Researcher: The starting design is a nanobody against small ribosomal subunit protein uS10c from the PX clade.

Target: MSNEKIRITLQSFNHLVLNECCKKISDVLTGEKSVLKIAGPISFPTKKRSYCVLRSPHVNKDSREQFEIRRYKKIIDIESNSKEIVNVLLSLDLSPGVSTELYNYK

Nanobody: QVQLVESGGGLVQAGGSLRLSCAASGFTDGIMYEAWFRRAPGKEREFVAAIVVLVDRTYYADSVKGRFTISRDHAKNTVSLQMNSLRPEDTAVYYCAASLRLRLNDDEGDDADYWGQGTRVTVSA

Co-folded model of the target and the binder:
């Protein structure tokens, strides 16, 4: 019997919103009878992006400010005996501040 | 290697019909969705239709809704675009696209992992 193996990837610049979204998805997955296995959520190391920005492009071009922006990432891997789990996940009302992707790994 | 190959393009009169096909090969991971985009001369590439592979849920651009139908043959691993009631403004190069990732709550347009080389559709007045 071939089961569907799906990785749910969540990313956000807001740590709190990400955790809330992960909990909402985990609760839904735990309640689904077709979900046989759940692994995660697994937290990935925070991705940092540094920006160099001129304070004034017309007055002092050698002056720079650096900004650090952190992007949080978590994954949940599931194994399901029903393709319908994709429709369940598509129907979720997820926060617009969280990027959520499904990936079918085999 | 991974390939998407379009076929079925050609010349057709306004009001006519045409069926495009896209054959996918060489994929080791599951495709989450497949889509058609088009680029008219001098214009940006635009979304036409998409299908979520596992559950056959479909999406259409407003400009083609009711006229175009996307479908998938799971046995042949091909996706088709049935184009009815064609208009001269449908003239474009049509591209097949596939993604290994399905986004649930973010619409970024041209965000597909793999693209075909395109097939030309010309609709004469």

How does it sit?

Modeller: The structures, and whether a change helps, harms or preserves binding, are computed rather than measured. Numbering is sequential along each chain, with no antibody scheme.

CDR3 runs along a target strand, with binder Leu102 and Leu104 making backbone hydrogen bonds to target Leu102 and Thr100, respectively. Both side chains reach the target's helical Leu90, while binder Arg101 and Arg103 form salt bridges with target Glu101. CDR2 rests on the helix, and CDR1 meets the strand around target Tyr103.

Researcher: What do Asp29 to Thr, Val55 to Gln and Leu102 to Val do in the first round?

Modeller: Predicted affinity decreases, so the start remains the incumbent. The originals, spread across the CDRs, contact target Tyr103, Val86, Asn87, Leu90 and Leu102. The variant cannot be placed reliably, leaving the cause unresolved.

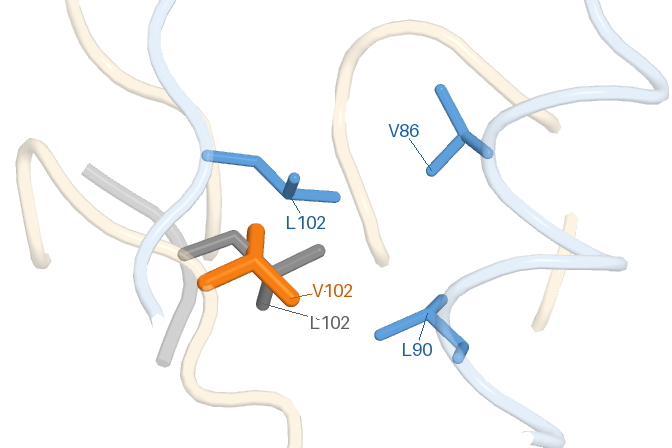
Leu102 to Val near target Val86, Leu90 and Leu102, with the old side chain gray, the new orange and target residues blue. The close-ups each come from a single predicted structure, whose polar contacts are dashed; only those that persist from model to model count as bonds in the text.

Researcher: And Asn105 to Gln, in CDR3?

Modeller: It ranks about the same, and Asn stays. Asn hydrogen-bonds to the backbone of target Val98 and Thr100. The longer Gln keeps only the Val98 bond, which suggests some tolerance here.

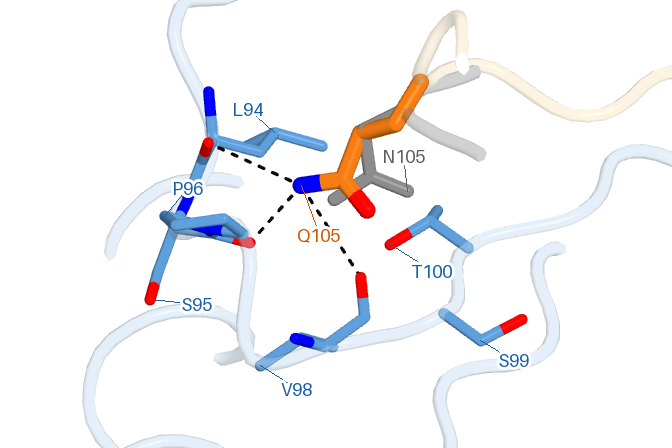
Asn105 to Gln beside target Val98, Ser99 and Thr100.

Researcher: What about Val55 to Leu, Arg101 to Val and Leu102 to Ile?

Modeller: Together they are expected to reduce affinity. Val cannot reproduce Arg101's salt bridge to target Glu101, but with no dependable pose, altered packing at the other positions is just as plausible a cause.

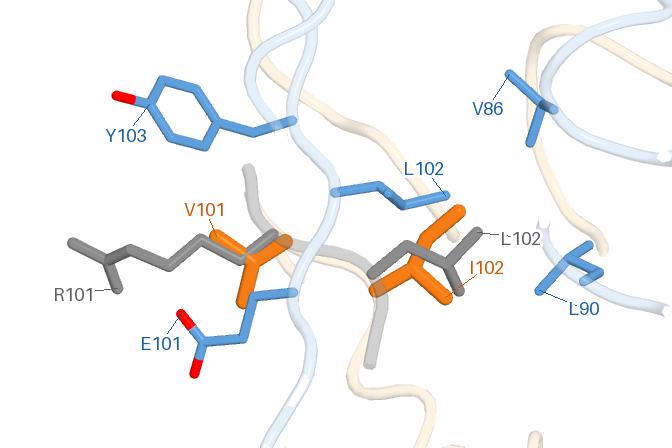
Leu102 to Ile and Arg101 to Val near target Leu90, Glu101 and Leu102.

Researcher: How does Tyr33 to Arg, in CDR1, fare?

Modeller: It ranks far better and becomes the incumbent. Neither side chain touches the target consistently, and hydrogen bonds from binder Gly30 to target Asn104 and from binder Asn105 to target Val98 disappear. The contacts do not explain the gain; an effect on loop shape is one possibility.

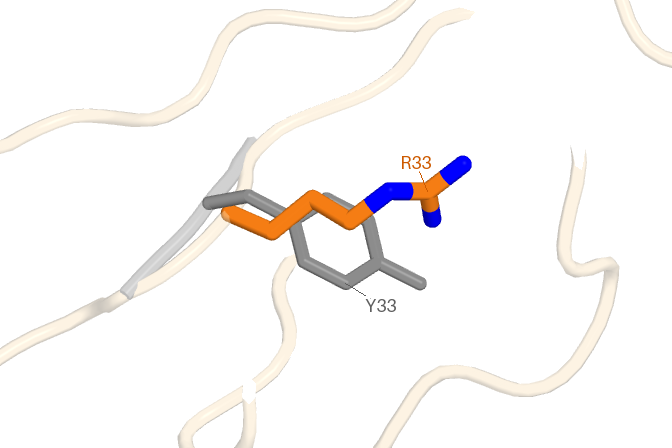
Tyr33 to Arg, with no target residue close enough to draw.

Researcher: What of Leu54 to Asp, Val55 to Pro and Leu102 to Pro?

Modeller: Predicted affinity decreases sharply, and no reliable pose emerges. Asp puts a charge where Leu54 lay against target Lys83 and Val86. Pro lacks the amide hydrogen used in strand pairing, so it may disrupt the link to target Leu102, though these effects cannot be separated.

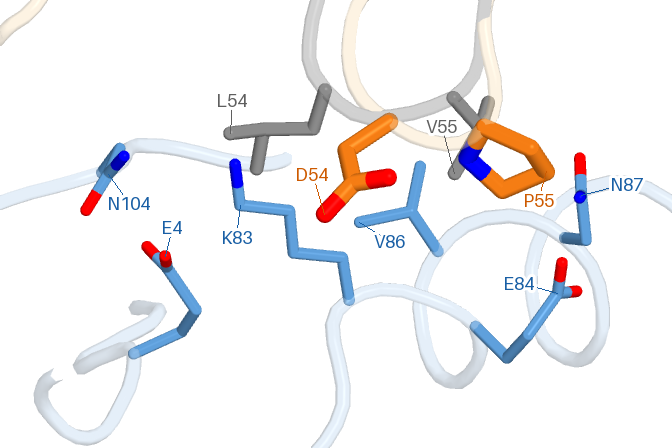
Leu54 to Asp and Val55 to Pro, overlaid on the earlier pose near target Lys83, Val86 and Asn87.

Researcher: And Leu104 to Tyr, in CDR3?

Modeller: That is inferior by the score. Leu nestles among target Leu89, Leu90, Thr100 and Leu102. Tyr keeps those contacts, reaches target Leu94 and hydrogen-bonds to Leu89's backbone. Added contacts need not help: a larger, more polar group may suit this greasy patch less well.

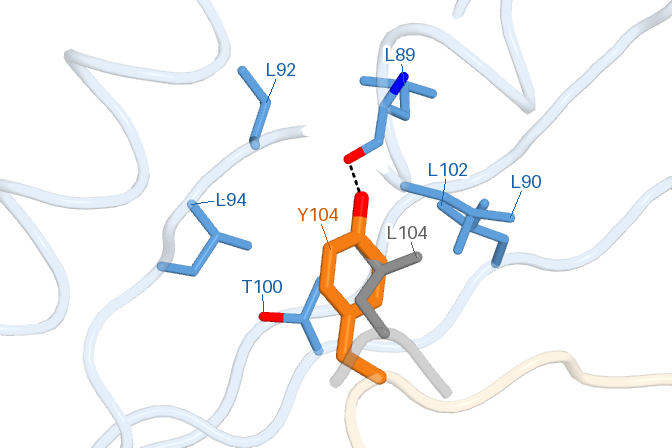
Leu104 to Tyr among target Leu89, Leu90, Leu94 and Thr100.

Researcher: What happens with Leu100 to Phe and Arg103 to Ile, both in CDR3?

Modeller: The pair is expected to enhance affinity and is carried forward. Phe only grazes target Leu102 and Tyr103, whereas Leu rested against Tyr103, and Ile gives up the salt bridge to target Glu101. Binder Asp29 also loses its hydrogen bond to target Tyr103. These thinner contacts leave the improvement unexplained.

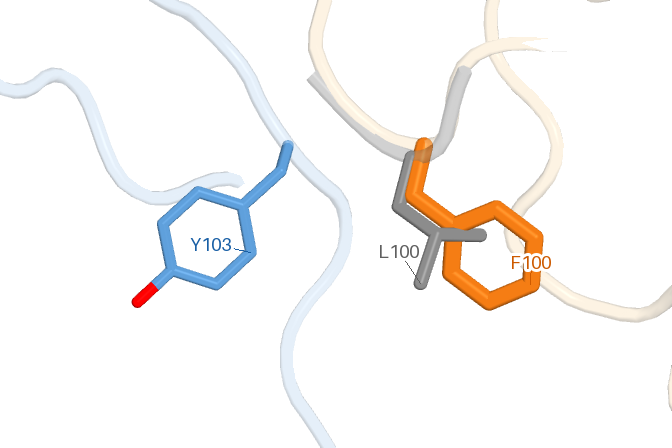
Leu100 to Phe beside target Tyr103.

Researcher: What does Leu102 to Val do alone?

Modeller: It is predicted to weaken binding. The backbone bond survives, but the shorter side chain loses its packing against target Leu90 and Leu102. A new hydrogen bond from binder Arg57 to target Asn87's backbone apparently cannot compensate.

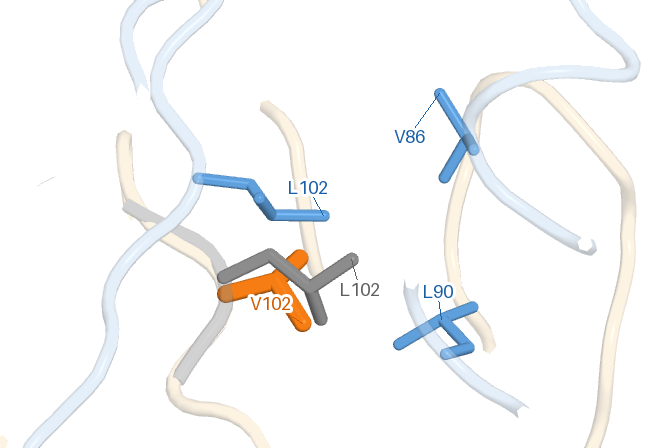
Leu102 to Val with target Val86, Leu90 and Leu102.

Researcher: And Val55 to Leu with Tyr59 to Lys, in CDR2?

Modeller: They rank worse. Leu meets target Lys83, Val86 and Asn87 just as Val does. Lys loses Tyr's light touch on target Leu90, and binder Met32 parts from target Leu102. Either substitution could be responsible.

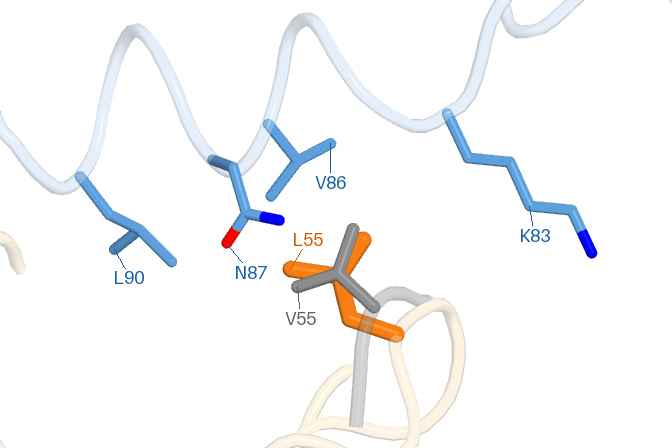
Val55 to Leu near target Lys83, Val86 and Asn87.

Researcher: How about Val52 to Pro, Arg101 to Gly and Leu102 to Gly?

Modeller: This variant is far inferior by the score, and its placement is uncertain. Val52, in CDR2, normally touches target Leu90. The glycines remove side chains that engage target Glu101, Tyr103, Leu90 and Leu102, and probably loosen CDR3 too.

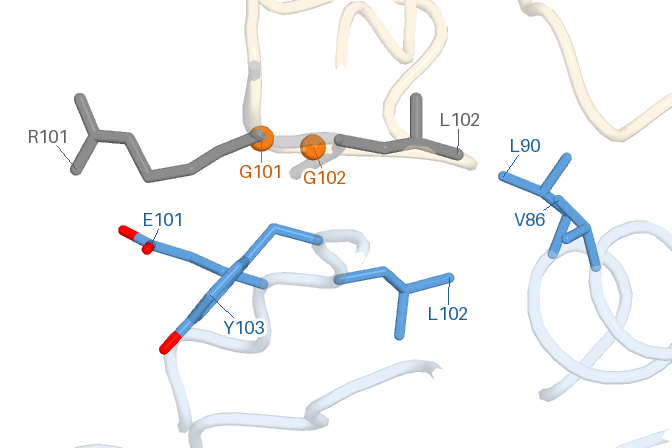
Leu102 to Gly and Arg101 to Gly, overlaid on the earlier pose near target Leu90, Glu101 and Tyr103.

Researcher: And Leu102 to Ile by itself?

Modeller: Predicted affinity decreases. Like Val, Ile keeps the backbone bond but loses the packing against target Leu90 and Leu102; binder Met32 also shifts from target Leu102 to Asn104. Since Ile matches Leu in size, shape seems to matter, particularly branching next to the backbone.

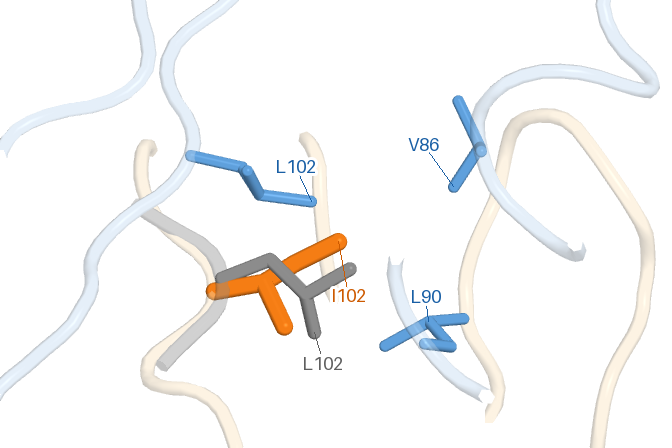
Leu102 to Ile with target Val86, Leu90 and Leu102.

Researcher: What comes of Val52 to Tyr, Leu102 to Met and Ile103 to Val?

Modeller: They rank far worse. Met preserves Leu's contacts and adds target Val86, while Val103 settles against target Glu101. Tyr52 loses the contact with target Leu90, which may contribute, but this round isolates none of them.

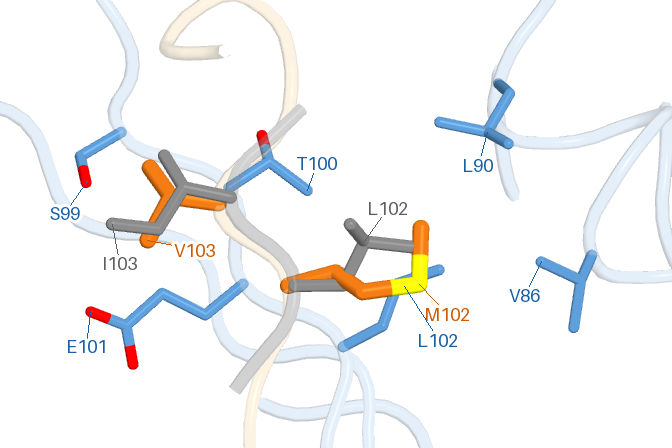
Leu102 to Met and Ile103 to Val near target Val86, Leu90 and Glu101.

Researcher: What about Leu54 to Met, Ile103 to Lys and Asp107 to Ile?

Modeller: Predicted affinity increases, making this the incumbent. Met keeps target Glu4 and Lys83 and adds Val86. Lys lies against target Glu101, which Ile only brushed, bringing a complementary charge though no salt bridge. In CDR3, Ile107 grazes target Leu90, where Asp had no steady contact. Binder Asn105 also regains hydrogen bonds to the backbone of target Val98 and Thr100. The credit belongs to the set.

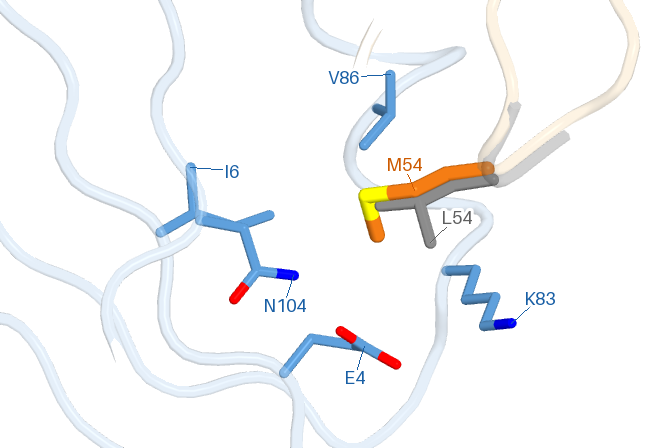
Leu54 to Met near target Glu4, Lys83 and Val86.

Researcher: And Leu102 to Tyr?

Modeller: It is predicted to weaken binding greatly. Tyr retains both the backbone bond and the packing with target Leu102, but binder Asn105 loses its bonds to target Val98 and Thr100. Accommodating the ring may displace the rest of the loop.

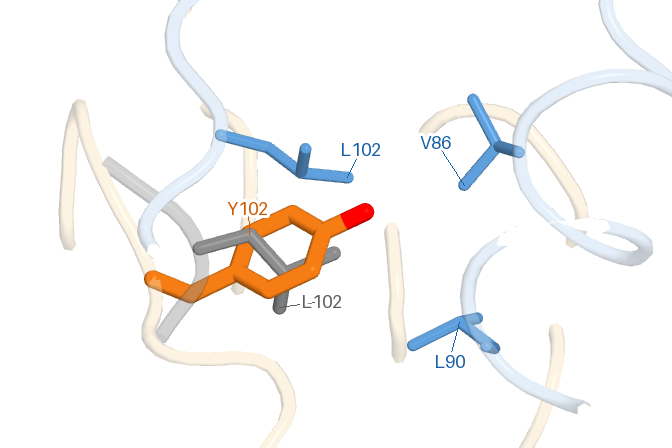
Leu102 to Tyr with target Val86, Leu90 and Leu102.

Researcher: How do Met54 to His and Leu102 to Asp fare?

Modeller: They are expected to reduce affinity substantially, and yield no trustworthy pose. Met had touched target Glu4, Lys83 and Val86, and Leu had touched target Leu102. Burying Asp's charge there would probably be costly, though His may contribute.

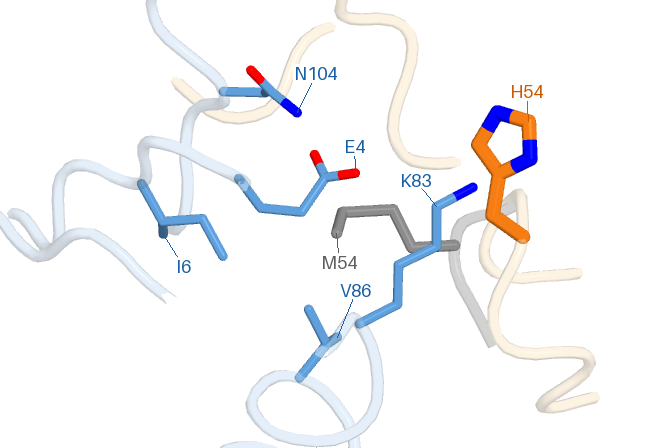
Met54 to His, overlaid on the earlier pose near target Glu4, Lys83 and Val86.

Researcher: What of Val55 to Thr with Lys103 to Ser?

Modeller: Predicted affinity is essentially unchanged, so the incumbent stays. Thr loses target Lys83 but hydrogen-bonds to Asn87, while Ser only skims target Thr100 and Glu101. Binder Arg57 and Asn105 gain contacts with target Asn87 and Ser99, respectively. Gains and losses may cancel.

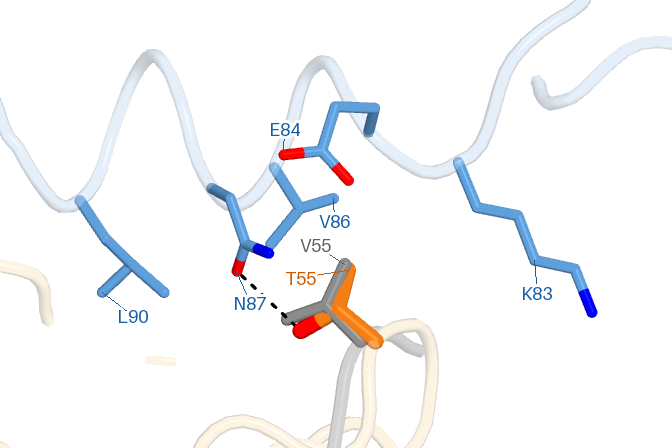
Val55 to Thr near target Lys83, Val86 and Asn87.

Researcher: Which design is best overall?

Modeller: The one from round thirteen, which ranks far better than the start and has a confidently predicted interface. Its net substitutions are Tyr33 to Arg, Leu54 to Met, Leu100 to Phe, Arg103 to Lys and Asp107 to Ile.

Sequence: QVQLVESGGGLVQAGGSLRLSCAASGFTDGIMREAWFRRAPGKEREFVAAIVVMVDRTYYADSVKGRFTISRDHAKNTVSLQMNSLRPEDTAVYYCAASFRLKLNDIEGDDADYWGQGTRVTVSA

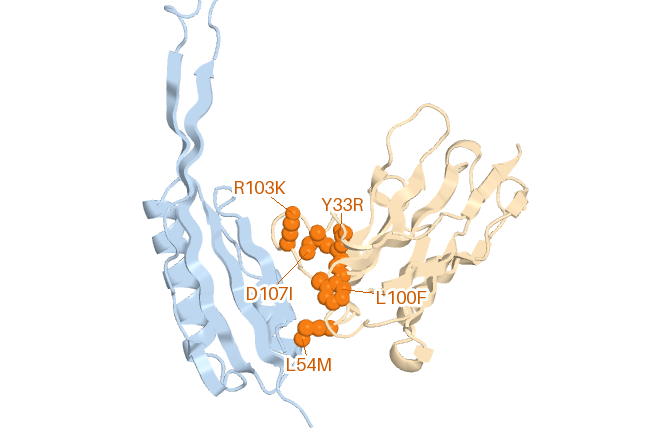
The whole final complex, target pale blue and binder pale orange, with side chains that differ from the start as orange spheres.

Researcher: What does this target want from a binder?

Modeller: The predictions favor a CDR3 that pairs with the target strand and presents leucines at binder positions 102 and 104 to the hydrophobic surface between strand and helix. Beside them, binder Arg101 pairs with target Glu101, although it is never changed alone, and an amide at 105 bonds to the target backbone. Position 103 can do without a salt bridge.

Against the helix, the favored binder carries Val52, Met54 and Arg57, with a compact Val, or possibly Thr, at 55. Arg33 is strongly favored over Tyr despite lacking steady target contact, while Phe100 and Ile107 are supported only in combinations.

The predictions argue against Val, Ile or Tyr at binder 102 and Tyr at 104, and against combinations that put Pro, Gly or Asp at 102. At these two leucines, fit appears to matter more than extra bulk.